The surface we are looking at belongs to a HAD hydrolase-like protein from Dermacoccus. It is a largely hydrophobic stretch of strands and flanking helices, bordered by loops carrying some charged side chains. Our 68-residue minibinder covers it with a strand, two helices and their loops.

Here is the target: MPIHRATGFKVALTTGFTRDVADMVLDGVGWRVGPLEDGGMVDALVTADEVAAGRPAPYMTFRAMERAGVVDVRRVVVAGDTGADLVAGTRSGAGLVAGVLSGSVSRETLEASPHTHVLPSVVEVLQEACPQ

And here is the starting binder: QGVFLPIKDPKLRELLKEEVRKGDTWSFVFFPEPELSEEEYRELLEIGELYELFKKNLKEIREEVLAE

The two are predicted to dock like this:
């Protein structure tokens, strides 16, 4: 049974992996990409081989916007765990660019890159973006 | 409840090691709406939690690569 139904938000993943590898990884963990009505877990996946350049260029963020049907980049939240993630999100103009400490990169290294927030994990990023 | 299993398939693990050696990872991109029901919010946080478990698995693979 799908664990979510989203009518009020959209989620995308971006990766420096090639499409073939990213697809196999998501298949291996049981994640489907597609509309939530069809049992998808995330609405879109963008891989580096689908854009002119991966991060720190902003192109994967822009492609995720296109696939999600989102036109205002200021509504975009980017969460990543490397400096290149943060540069890419900042270059795109995303309204929230968060470095997450749950990866392998130190707080100090994340804070040296342009960002709006440094937070413990993506869960805290989502809570920050959607205060209840 | 989604229980996120460790990545154990040997072929998949070797492909992941190849990509990790290139230094690439994943990012989470989110497009909020102004109002979410309590159910939608709970579902969103569950997606975030599953993503964090996924990233934990990748971090373990990265550590294996670094130990080589």

Every structure and binding change here is computed by a model rather than measured. Mutations are always in the binder, and we compare each variant with the reference, the best design so far.

## E46D and L50Q

We begin in the second helix with E46D and L50Q, predicted to be a probably neutral change. Position 46 has no stable contact before or after. L50 lies against target W31 and M41, whereas glutamine keeps only W31, so the methionine contact seems dispensable.

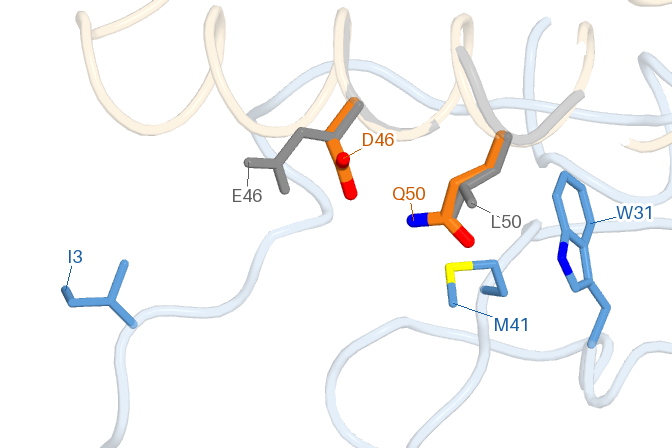
L50Q and E46D with target I3, W31 and M41; old side chains are gray, new ones orange and target residues blue. These views use one predicted model apiece and draw its polar contacts as dashes; some don't hold up in repeat predictions, and the text doesn't count them.

## W26R and K59Q

According to the prediction, W26R with K59Q makes the binder far worse at holding the target. On the binder's strand, W26 nestles among target L13, F17, V25, L26 and their neighbors. Arginine abandons that greasy pocket for a salt bridge with target D81, apparently a poor trade. Position 59 only grazes the target either way.

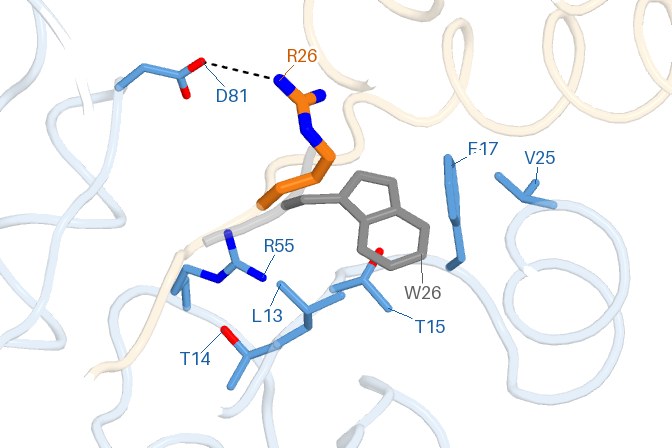
W26R with target L13, F17, V25 and D81.

## I7Y and K59E

Versus the reference, I7Y with K59E is predicted to bind about equally well. Loop residue 7 loses its contact with target V29, while E59 settles against target S104. These changes may be minor, or they may cancel.

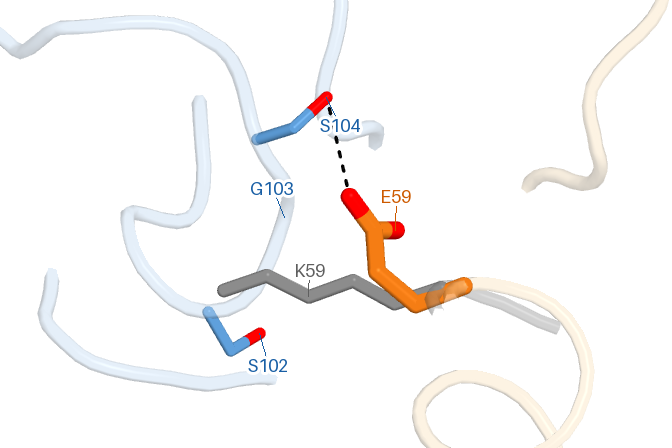
K59E beside target S102, G103 and S104.

## F28R and F31M

For the strand mutations F28R and F31M, the model reports impaired binding. Arginine keeps target L13 and reaches W31, but gives up V11, V122 and L126. Methionine retains most of what F31 touches, losing target V76. A charge in hydrophobic surroundings is the likelier problem, though we cannot separate the two.

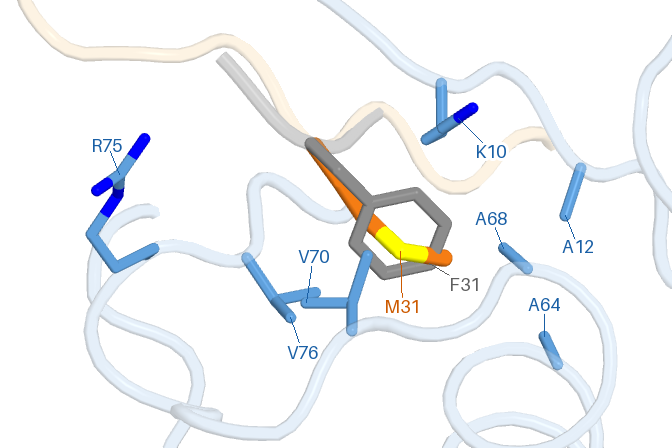
F31M among target K10, A64, A68, V70 and V76.

## F31N and L45D

Now take F31N and L45D. The modelled hold is looser. Asparagine preserves the backbone pairing with target K10 but leaves the patch around A64, M65 and A68. On the second helix, D45 only brushes target Q127, where leucine rests firmly. Both mutations remove nonpolar surface, a plausible cause.

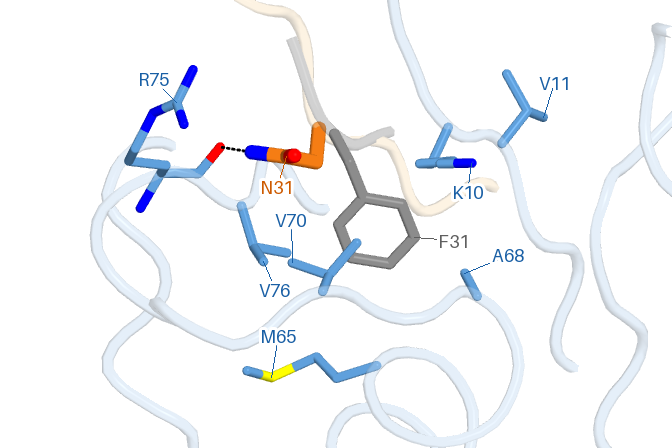
F31N with target K10, M65, A68, V70 and R75.

## D24H and E40N

If D24H with E40N is tested, it is expected to come out ahead of the reference. In the loop before the strand, histidine stays against target G16 and F17 and adds a hydrogen bond to the G16 backbone. N40, on the second helix, trades a hydrogen bond to target G8 for contact with F9. Either could help, and we carry both forward in the new reference.

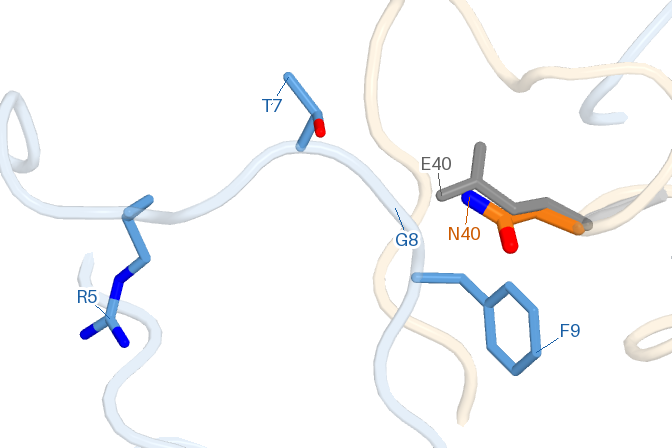
E40N near target T7, G8 and F9.

## L44K and R62L

Next come L44K and R62L in the second helix: by the prediction, probably a far worse binder. L44 sits between target F9 and L126. Lysine loses L126 and reaches target D43, but that salt bridge may not repay putting a charge in a hydrophobic seam. Position 62 skims target S104 in both designs.

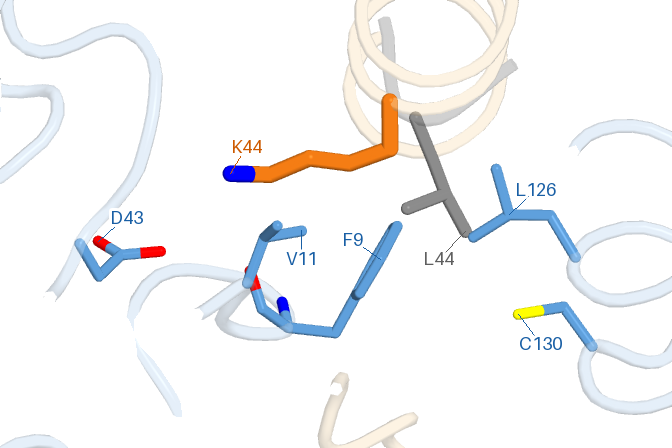
L44K with target F9, V11, D43 and L126.

## T25W and P32F

The prediction says T25W and P32F make the binder worse at holding the target. W25 keeps its backbone bonds and adds a hydrogen bond to target D81. At the strand's end, F32 exchanges target V77 for F9, A129 and C130. These gains do not explain the result, though binder W26 does lose some contact with its pocket.

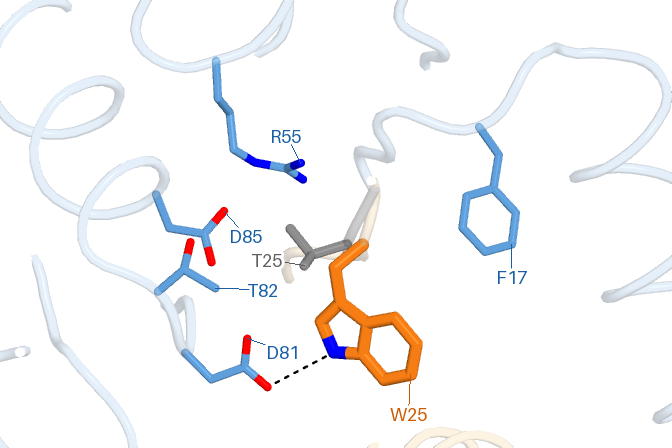
T25W with target F17, R55, D81 and D85.

## L5F and L36I

Against the reference, the loop mutations L5F and L36I give about equal computed binding. F5 loses a backbone bond with target V29 but gains contact with W31. I36 lets go of target G8 while keeping F9 and C130. Both stay hydrophobic, which may be enough here.

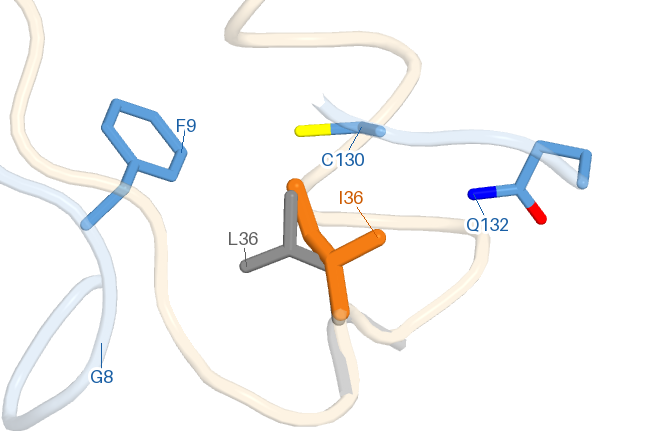
L36I beside target G8, F9 and C130.

## H24N and T25H

The model's answer for H24N with T25H is essentially unaltered binding. N24 still lies against target G16 and F17 but loses histidine's hydrogen bond. H25 keeps the backbone bonds and adds hydrogen bonds to target T82 and D85. This polar rim seems to accept several arrangements.

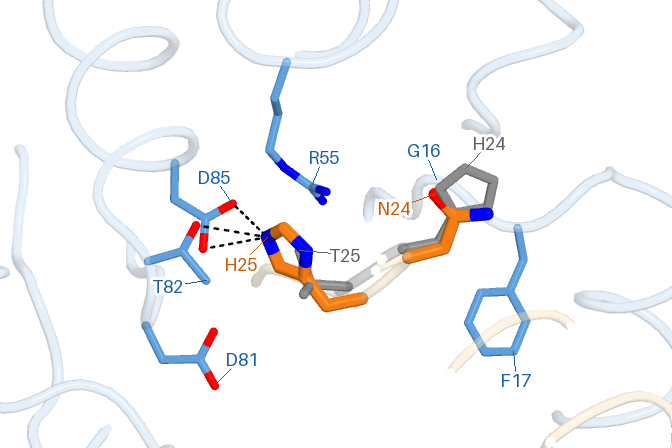
T25H and H24N with target G16, F17, R55, T82 and D85.

## E19F and W26M

Here the change is E19F with W26M, and the predicted hold loosens. On the first helix, F19 touches target F17 and V21, just as glutamate does. Methionine stays in the W26 pocket but no longer reaches target A22, V25 or L45. Being hydrophobic may not suffice without tryptophan's size.

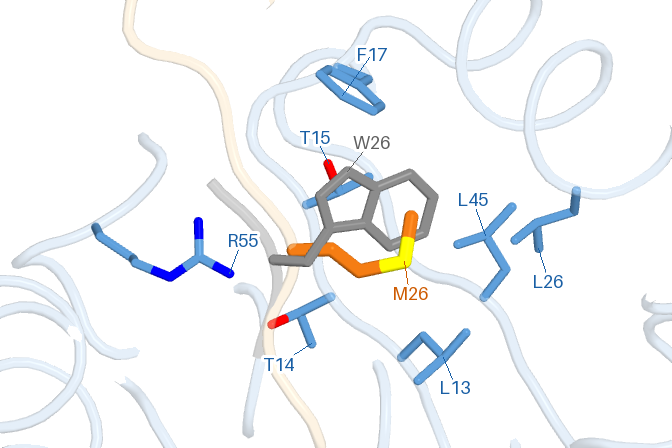
W26M among target L13, F17, L26 and L45.

## L5V and F30N

Put to the test, L5V with F30N is expected to finish level with the reference. V5 preserves the backbone bond to target V29. On the strand, N30 sheds most of the ring's hydrophobic contacts, yet stays paired with target V77 and adds a hydrogen bond to the K10 backbone, which may compensate.

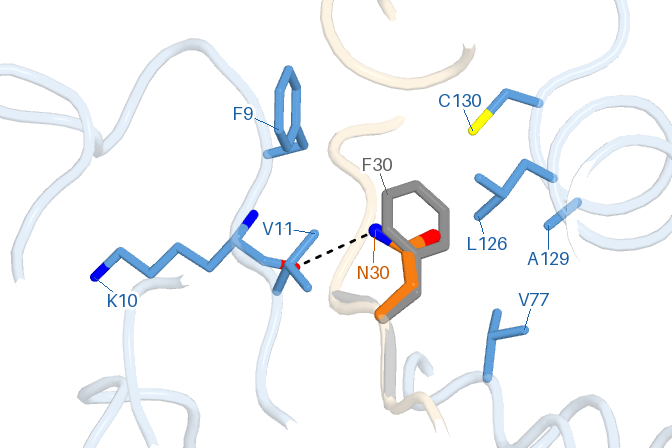
F30N with target F9, K10, V77 and L126.

## W26H and P34D

With W26H and P34D, the prediction is that we probably have a worse binder. Histidine keeps the hydrogen bond to target T15 and contact with F17, but its smaller ring misses the rest of the pocket, the likely cost. Loop position 34 is only in glancing contact either way.

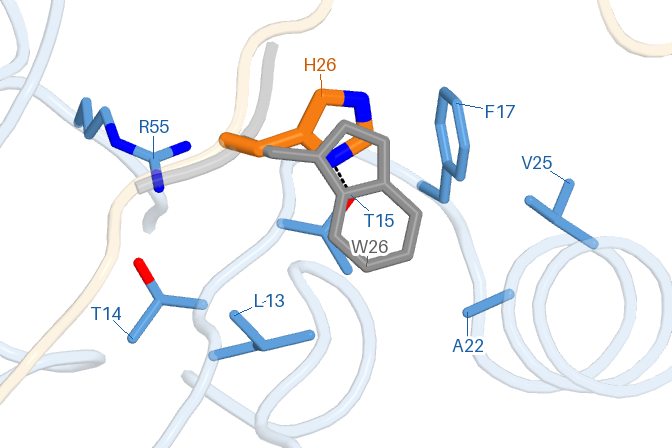
W26H with target L13, T15, F17 and V25.

## W26L and K59R

According to the model, W26L with K59R leaves the binder worse at holding the target. Leucine reaches only target L13 and T15. R59 gains a hydrogen bond to the backbone of target S102, but that apparently cannot make up for an underfilled pocket.

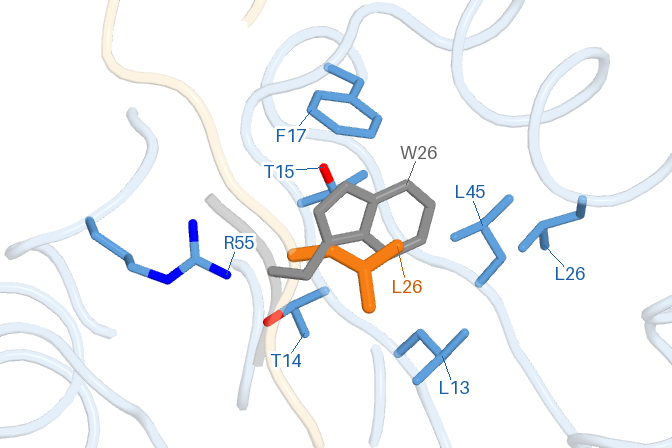
W26L with target L13, T15, F17 and L45.

## P32V and R62P

Compared with the reference, P32V with R62P is predicted to bind worse. V32 shifts from target V77 to C130 and bonds through its backbone to R75, while position 62 loses its faint touch on target S104. Removing a proline may loosen the strand's end, and adding one may disturb the second helix; the contacts do not settle it.

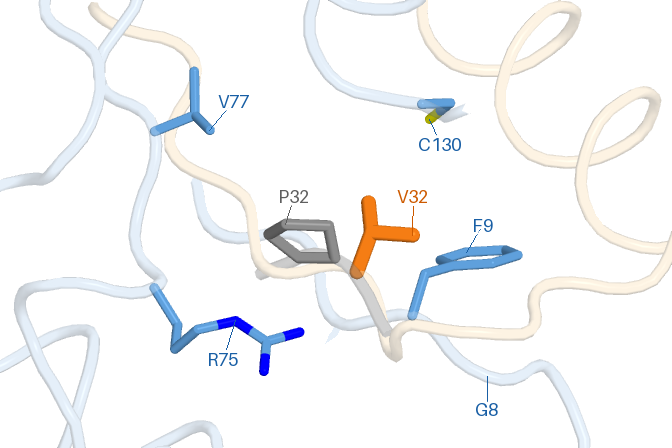
P32V near target R75, V77 and C130.

## F31W and Y51R

For F31W with Y51R, the model returns severely impaired binding. It cannot place the binder reliably, so we have no new contacts to read. In the reference, Y51 on the second helix lies against target L13, W31 and V122. Arginine may suit that nonpolar site badly, and tryptophan may crowd the patch that F31 occupies.

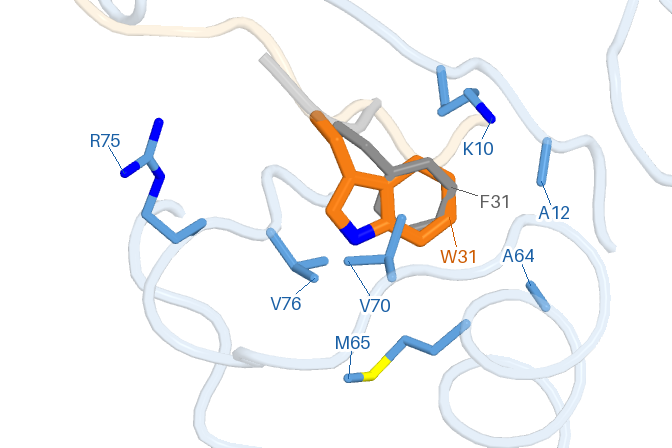
F31W with target K10, A64, M65, V70 and V76.

## L5K and F28I

Now we make L5K and F28I, and the computed hold is tighter. K5 keeps the backbone bond with target V29. I28 retains target V11, L13 and V122 and its pairing with A79, losing L126, while neighboring binder S27 gains a hydrogen bond to target A79. A compact, branched residue may suit this strand better, but neither mutation is tried alone. Both join the reference.

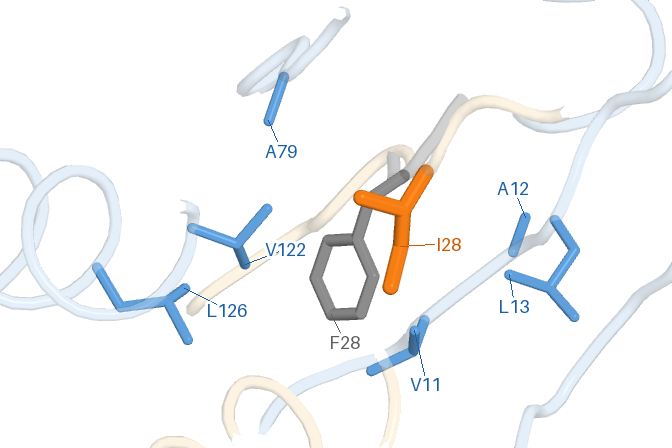
F28I among target V11, L13, A79 and V122.

## The overall best design

Our best design carries L5K, D24H, F28I and E40N, and is predicted to bind far better than the start, with a confidently modelled interface.

Here is its sequence: QGVFKPIKDPKLRELLKEEVRKGHTWSIVFFPEPELSEENYRELLEIGELYELFKKNLKEIREEVLAE

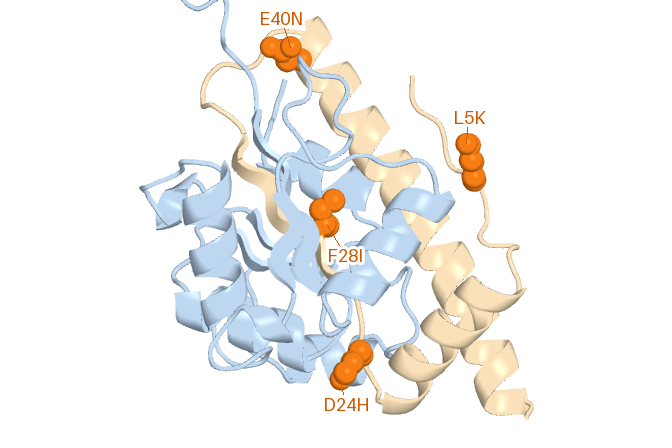
The final complex, with the target pale blue, the binder pale orange and side chains that differ from the start as orange spheres.

So what does this target want? The predictions favor a binder strand that pairs with the target's backbone and fills the hydrophobic sites alongside it. The clearest case is tryptophan at binder position 26: every variant replacing it falls behind, though each carries another mutation too. They also favor a hydrophobic residue such as isoleucine at 28, phenylalanine at 31 and proline at 32, backed by L44 and Y51 on the second helix.

At the rim, histidine at 24 with asparagine at 40 is favored over the acidic pair, while binder positions 5, 30, 36 and 50 appear more forgiving. What the predictions discourage is shrinking residue 26, or putting charge at 26, 28, 44 or 51, even where it offers a new salt bridge.